User: The target is a bacterial cupin domain protein: MSHSGEGARRFSAKEVEGWQNLGDHGIRIGPVITKEEGGPLSAYYARFDRGEVATLPAPYEEVWVVVSGAMTLRTPDRIVTAGPGDLLHVPEHSPGELRAEEDTELACVSVPAH

The starting antibody Fv, with heavy (HC) and light (LC) chains each numbered sequentially, is: VH: QVQLQESGPGLVKPSETLSLTCTVSGFSVSTGWHHWVRQAPGKGLEWLGVIFGKTLTSYNTPFTSRLTISVDTSKNQFSLKLSSVTAADTAVYYCARDDSEPDTHWGQGTLVTVSS VL: EIVLTQSPDFQSVTPKEKVTITCRASQSVEYFLHWYQQKPDQSPKLLIKHASELVSGIPSRFSGSGSGTDFTLTINSLEAEDAATYYCQQVIEMPLTFGQGTKLEIK

In silico complex, binder last:
């Protein structure tokens, strides 16, 4: 019998069931907190195959934690690179182009919930 | 195969607006980074600015008050307008594209002469 | 703004010799530096991206090295068709900037 309680919860990318593809390429999303829960934020894992690209902006503000791999974020101002343990703060409507320089896993939190 | 081709008048009178268009083949102009670069006769390369996607621009500091870069998705083109030109704006103008595969593609260049 | 200073401004060179061209940045550009070749009346041609990555189709006699602020383009055995002007470009930060160029001429 699974235990469920109120309060803090732990998530793990290894426990995600049903990764969702973005298009027909190598970007996969693993949601763990969604707007269906009624809270203020979303949380999810993302996996990029090497060379995959995602275009910003998004209609929400995000923090991305690089769990493994390497990312390059190209903006109209500068290139920002990130590796394991780095945080990328991406304000709402921040234009740019995100590229995985290696197979990369991110842990992501965004507001508002979506 | 990606190709870029500049078009526009080769002669512009002082104080008027220099207007150029770059036609992009092989990729949608609404993706990637599209640049204008110029080269005055006998001089080096000067980056003018870039447009990312449809609306997001960054201009080199001396040009912020005179330069507009825009996209026309229906024609798969991006454009440069440089207002209030002088003889110092005489140059070969290049359009260029780079994408996330850090590859770059250049047009062949078009000479614009600013003269009475 | 990041200023790139190339050396030398021009050089008269003999075929088969090794040529080096340097580019120094006013602040670190990490590895985000490109090298271009431009022949008279032609658009610039990308030779080296990201400091050291040879572009597909470029002869292996060209190589690039360096990171941070100091970069070198090397032509290992010069060919007559390598007479051109060479530019470095930093792409880490807007405004993108070019070095002033290095003109190579054949003796």
């Amino acid at each position: 019998m699974s235990h469920s309680g109120e309060g803090a919860r732990r998530f793990s990318a290894k426990e995600v069931e049903g990764w969702q593809n973005l298009g027909d390429h190598g970007i996969r999303i693993g949601p763990v907190i969604t707007k269906e829960e009624g809270g203020p934020l979303s949380a999810y894992y993302a996996r990029f195959d090497r060379g995959e690209v995602a275009t910003l902006p998004a209609p929400y503000e995000e923090v991305w934690v690089v769990v493994s791999g390497a990312m390059t974020l190209r903006t109209p101002d500068r290139i920002v690179t990130a590796g394991p343990g780095d945080l990328l703060h991406v304000p709402e409507h921040s234009p740019g182009e995100l590229r995985a320089e290696e197979d990369t896993e991110l842990a992501c939190v965004s507001v508002p919930a979506h | 195969q990606v190709q870029l081709q500049e078009s526009g008048p080769g002669l512009v009178k002082p104080s008027e607006t220099l207007s150029l268009t770059c036609t992009v083949s092989g990729f949608s102009v609404s993706t990637g980074w599209h640049h204008w670069v110029r080269q005055a006769p006998g001089k080096g390369l000067e980056w003018l600015g870039v447009i990312f996607g449809k609306t997001l621009t960054s201009y080199n500091t001396p040009f912020t008050s005179r330069l507009t870069i825009s996209v026309d998705t229906s024609k798969n083109q991006f454009s440069l307008k440089l207002s209030s030109v002088t003889a110092a704006d005489t140059a070969v103008y290049y359009c260029a594209r780079d994408d996330s595969e850090p590859d770059t593609h250049w047009g062949q260049g078009t000479l614009v002469t600013v003269s009475s | 703004e990041i200023v790139l200073t190339q050396s030398p401004d021009f050089q008269s060179v003999t075929p088969k010799e090794k040529v080096t061209i340097t580019c120094r940045a006013s602040q670190s550009v990490e590895y985000f530096l490109h090298w271009y070749q431009q022949k008279p009346d032609q658009s610039p041609k990308l030779l080296i991206k990201h400091a050291s990555e040879l572009v597909s189709g470029i002869p292996s006699r060209f190589s690039g090295s360096g990171s941070g602020t100091d970069f070198t383009l090397t032509i290992n055995s010069l060919e007559a068709e390598d007479a051109a002007t060479y530019y470095c470009q930093q792409v880490i930060e807007m405004p993108l900037t070019f070095g002033q160029g290095t003109k190579l001429e054949i003796k």

Advisor: Every structure and effect described here is computed, with no binding measurements behind it.

User: What do HC S58T and S100G do?

Advisor: The pair is predicted to be very harmful. In the starting design, HC S100 in CDR-H3 rests against target V53 and makes a backbone hydrogen bond to target R99, while HC S58 in CDR-H2 grazes target P76. The variant cannot be placed reliably, so the cause is unclear. The start remains the reference.

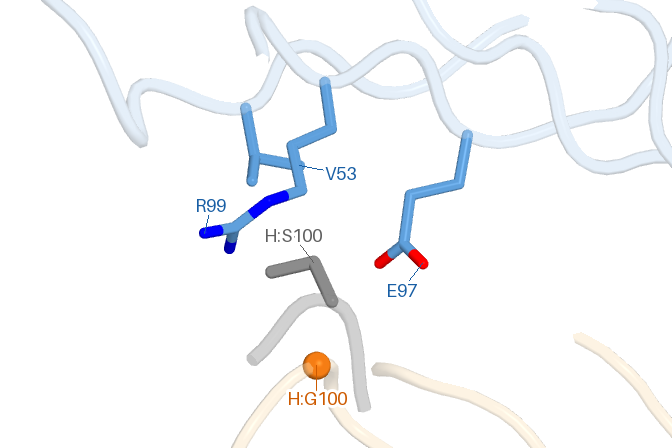
HC S100G overlaid on the reference pose, with the old side chain gray, the new one orange and target V53, E97 and R99 blue. The close-ups each come from a single predicted structure, whose polar contacts are dashed; the text counts only contacts that most of the models share.

User: And HC S100E alone?

Advisor: It is predicted to be harmful. No dependable pose emerges, but glutamate may be too large or too charged for serine's place beside target V53.

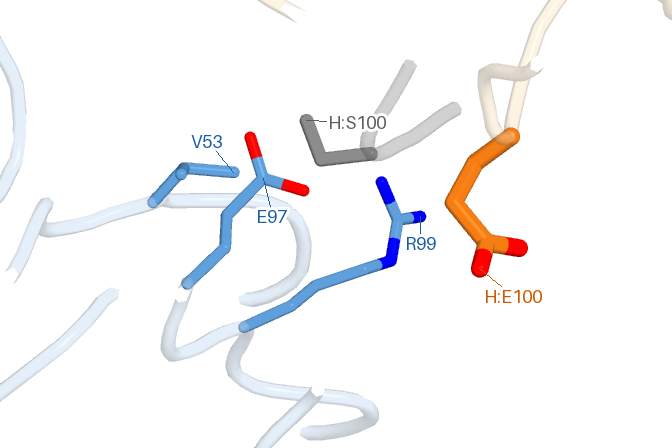
HC S100E overlaid on the reference pose, near target V53, E97 and R99.

User: What about HC D98K with E101H?

Advisor: This step is predicted to be very harmful. Both original CDR-H3 acids form salt bridges, HC D98 with target R74 and HC E101 with target R99. Lysine could repel R74, though the variant's placement is uncertain and neither substitution is isolated.

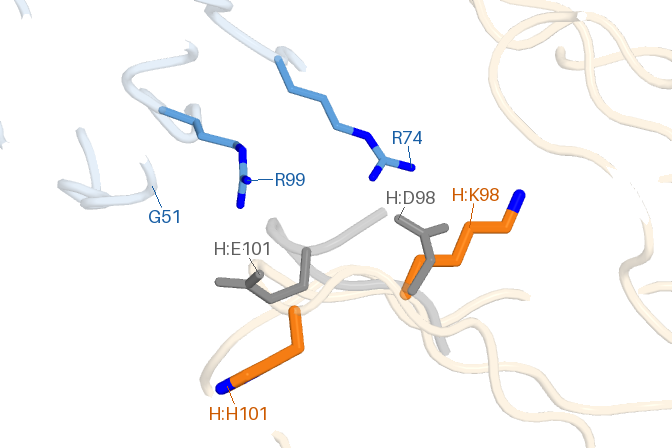
HC D98K and E101H overlaid on the reference pose, near target R74 and R99.

User: How do HC W33Q and L56V fare?

Advisor: The prediction is strongly harmful. HC W33 in CDR-H1 lies against target R74, T75, P76 and E97, hydrogen bonding to E97. HC L56 in CDR-H2 touches the target's loop prolines P76 and P95. Losing the broad indole ring is a plausible cause, with no reliable pose to confirm it.

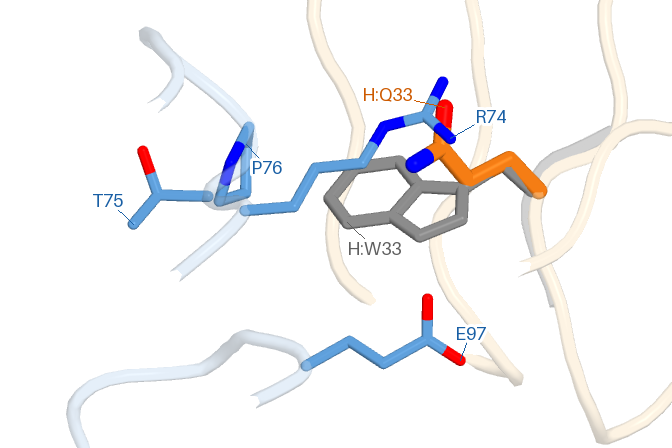
HC W33Q overlaid on the reference pose, near target R74, T75, P76 and E97.

User: What happens with HC E101D?

Advisor: It is predicted to be harmless, with no gain, so the reference stays. The shorter acid loses the salt bridge to target R99. Meanwhile LC E30 gains a hydrogen bond to target T81, LC F32 meets target T72 and LC E93 meets target R78. Either these compensate or that bridge contributes little.

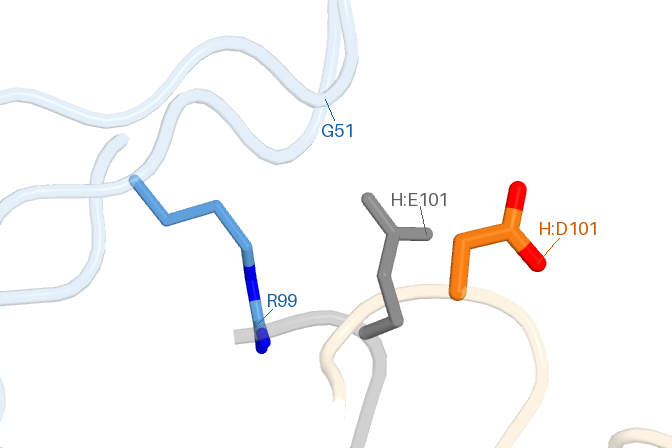
HC E101D beside target G51 and R99.

User: And HC D98Y with S100E?

Advisor: Together they are predicted to be very harmful. The variant has no trustworthy pose. Since S100E alone costs less, removing the acid that pairs with target R74, or adding a bulky ring there, probably adds damage.

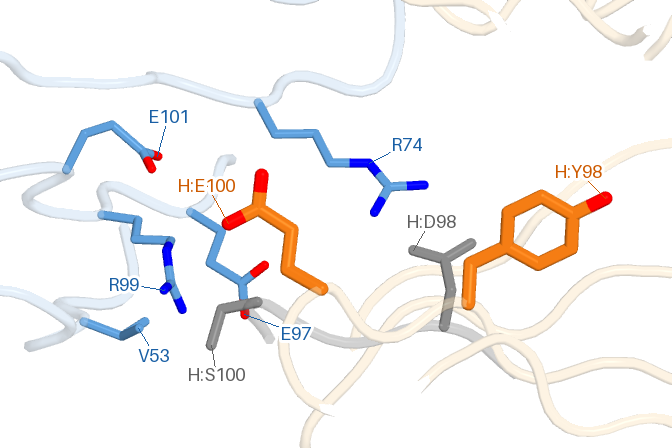
HC D98Y and S100E overlaid on the reference pose, near target V53, R74 and R99.

User: What do HC E101N and P102F do?

Advisor: They are predicted to be helpful, and both enter the reference. HC N101 replaces the salt bridge to target R99 with a hydrogen bond. Where proline only brushed R99, HC F102 packs against target R74 and I79, and LC E93 also gains contact with target R78. An aromatic ring suits arginine's flat face and isoleucine's hydrocarbon, but the credit belongs to the pair.

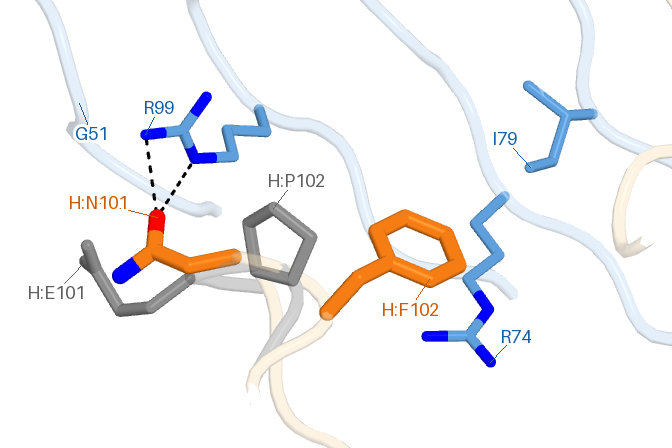
HC E101N and P102F beside target R74, I79 and R99.

User: How about LC F32H?

Advisor: This substitution is predicted to be harmful. The CDR-L1 phenylalanine covers target strand residues I79 and T81. Histidine still touches I79 and hydrogen bonds to T81, and HC D99 gains a backbone hydrogen bond to target R74. The patch seems to prefer nonpolar coverage to an extra polar bond.

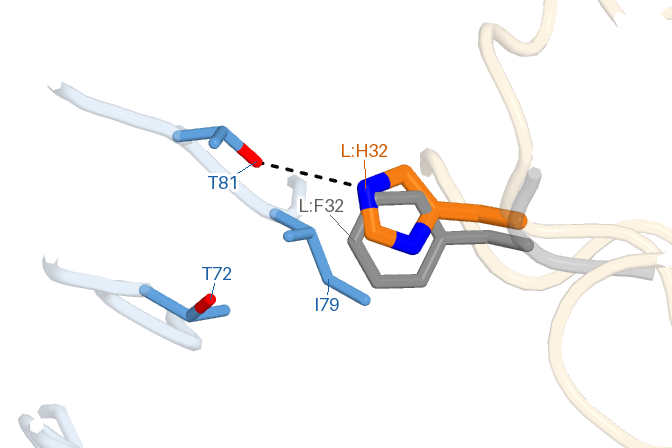
LC F32H beside target T72, I79 and T81.

User: And LC E30D with E93Y?

Advisor: A strongly harmful effect is predicted. LC position 30 only skims target T81 with either acid. In CDR-L3, LC Y93 still lies against target R78 but loses the glutamate's salt bridge. That loss may contribute, though the contacts do not clearly explain so large a drop.

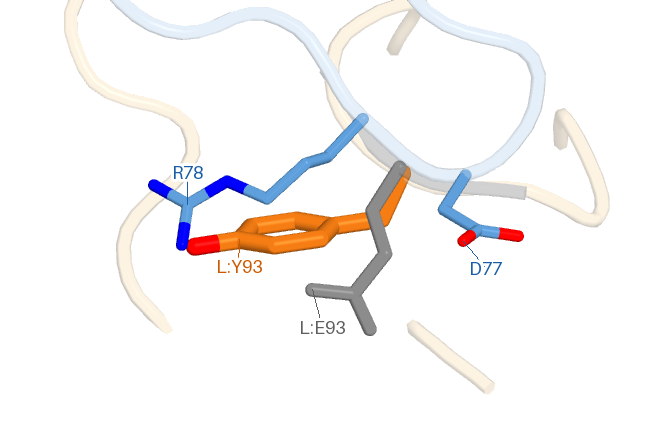
LC E93Y beside target D77 and R78.

User: What does LC I92S do?

Advisor: It is predicted to be harmful. The main-chain hydrogen bond with target I79 survives, and HC D99 gains a backbone bond to target R74, but LC E93 loses its salt bridge to target R78. Isoleucine may help indirectly by shaping CDR-L3.

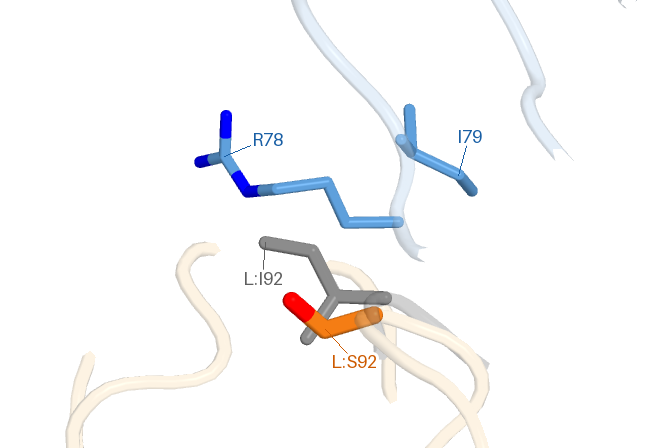
LC I92S beside target R78 and I79.

User: What about HC S58K with LC M94A?

Advisor: This step is predicted to be helpful and becomes the reference. HC S58 was hydrogen bonded to the backbone of target P76; lysine lies along P76 and D77 and forms a salt bridge with D77. LC A94 gives up methionine's contact with P76 but keeps its packing and main-chain bond with D77. The smaller residue may leave room for lysine, though their effects are not separated.

Elsewhere, HC W33 gains packing on target E97 and HC D99 a backbone bond to target R74. LC E93 loses its packing and salt bridge with target R78, so that bridge appears dispensable here.

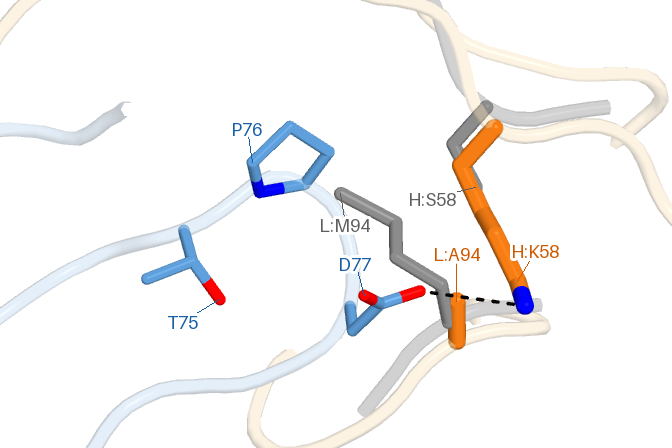
HC S58K and LC M94A beside target T75, P76 and D77.

User: How do HC K58R and D98W fare?

Advisor: They are predicted to be very harmful. HC R58 keeps the salt bridge to target D77, whereas HC W98 loses the one to target R74 and hardly reaches it. LC E93 regains contact with target R78, and LC E30 loses its hydrogen bond to target T81. The missing aspartate is the likelier cause.

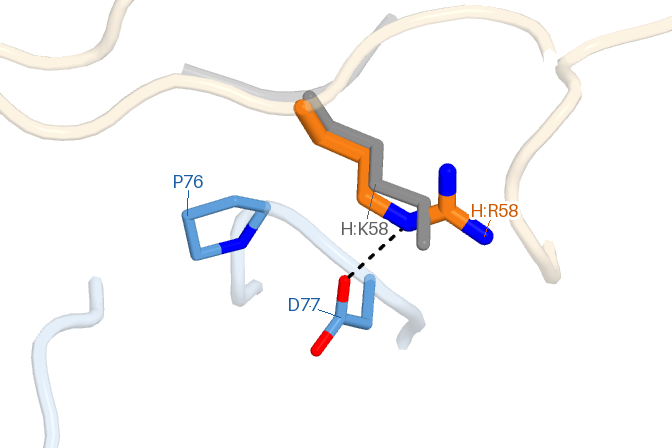
HC K58R beside target P76 and D77.

User: And HC W33V?

Advisor: On its own, it is predicted to be very harmful. Valine only grazes target R74, giving up tryptophan's broad packing and its hydrogen bond to target E97. HC F52 trades E97 for target R74, T75 and P76, apparently without making up the loss, and LC E30 loses its bond to target T81.

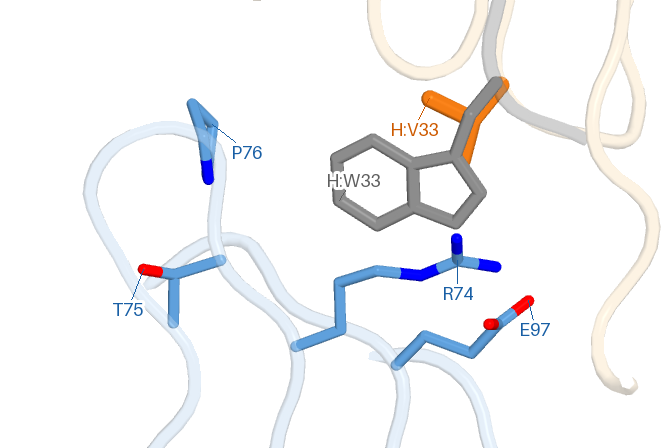
HC W33V beside target R74, T75, P76 and E97.

User: What happens with HC F52Y and K58S?

Advisor: The combination is predicted to be harmless but no improvement, leaving the reference unchanged. HC Y52 keeps the ring against target G96 and E97 and adds a hydrogen bond to E97. HC S58 holds target D77 by a hydrogen bond in place of the salt bridge. HC V50 now meets target P76 and HC S100 bonds to target E97, so gains and losses may cancel.

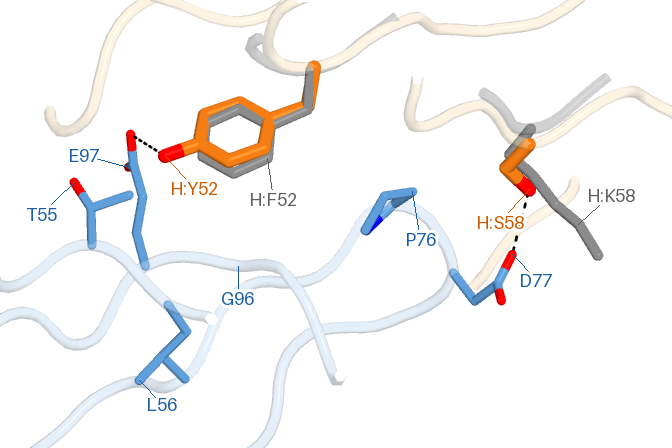
HC F52Y and K58S beside target P76, D77, G96 and E97.

User: What does HC L56G do?

Advisor: It is predicted to be helpful and joins the reference. Leucine rested on target P95, while glycine only skims P76 and P95. However, HC W33 gains contact with target G96, and HC V50 with target P76. Removing the side chain may let its neighbors settle closer.

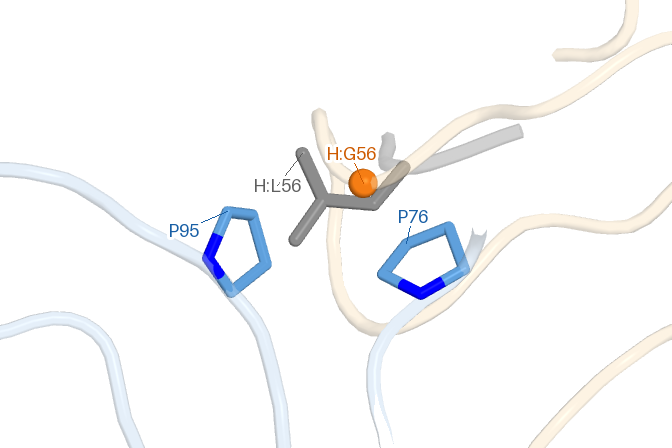
HC L56G beside target P76 and P95.

User: Which design is best overall, and what does this target want?

Advisor: The best, predicted to be far better than the start, carries HC L56G, S58K, E101N and P102F with LC M94A: VH: QVQLQESGPGLVKPSETLSLTCTVSGFSVSTGWHHWVRQAPGKGLEWLGVIFGKTGTKYNTPFTSRLTISVDTSKNQFSLKLSSVTAADTAVYYCARDDSNFDTHWGQGTLVTVSS VL: EIVLTQSPDFQSVTPKEKVTITCRASQSVEYFLHWYQQKPDQSPKLLIKHASELVSGIPSRFSGSGSGTDFTLTINSLEAEDAATYYCQQVIEAPLTFGQGTKLEIK

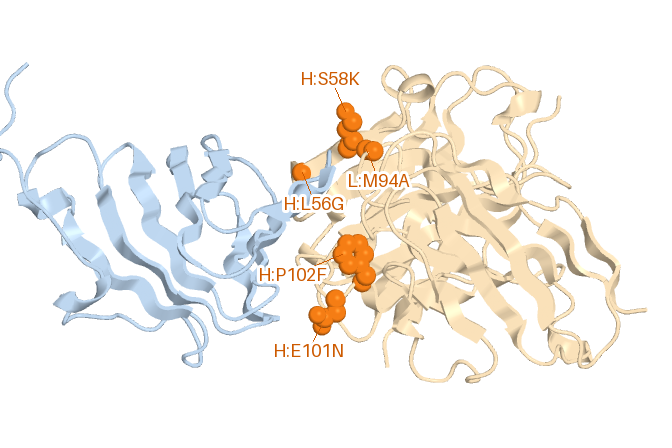
The final complex, with the target pale blue, the binder pale orange and side chains that differ from the start as orange spheres.

Its confidently modelled interface rests on aromatic packing. The predictions favor tryptophan at HC 33 across target R74 to P76, G96 and E97, and phenylalanine at LC 32 over target I79 and T81, both supported by single substitutions. Rings at HC 52 and 102 extend that surface.

Around it they favor an acid at HC 98 facing target R74, a polar HC 101 for target R99, and lysine at HC 58 with alanine at LC 94 by target D77. This evidence comes mostly from paired substitutions, and serine also serves at HC 58 alongside HC Y52. They also favor glycine at HC 56, serine at HC 100 and isoleucine at LC 92, with CDR-L3 bonding to the backbone of target D77 and I79.

They argue against shrinking HC W33, replacing HC D98 with a basic or bulky residue, putting glutamate at HC 100, making LC 32 or 92 polar, and combining LC E30D with E93Y.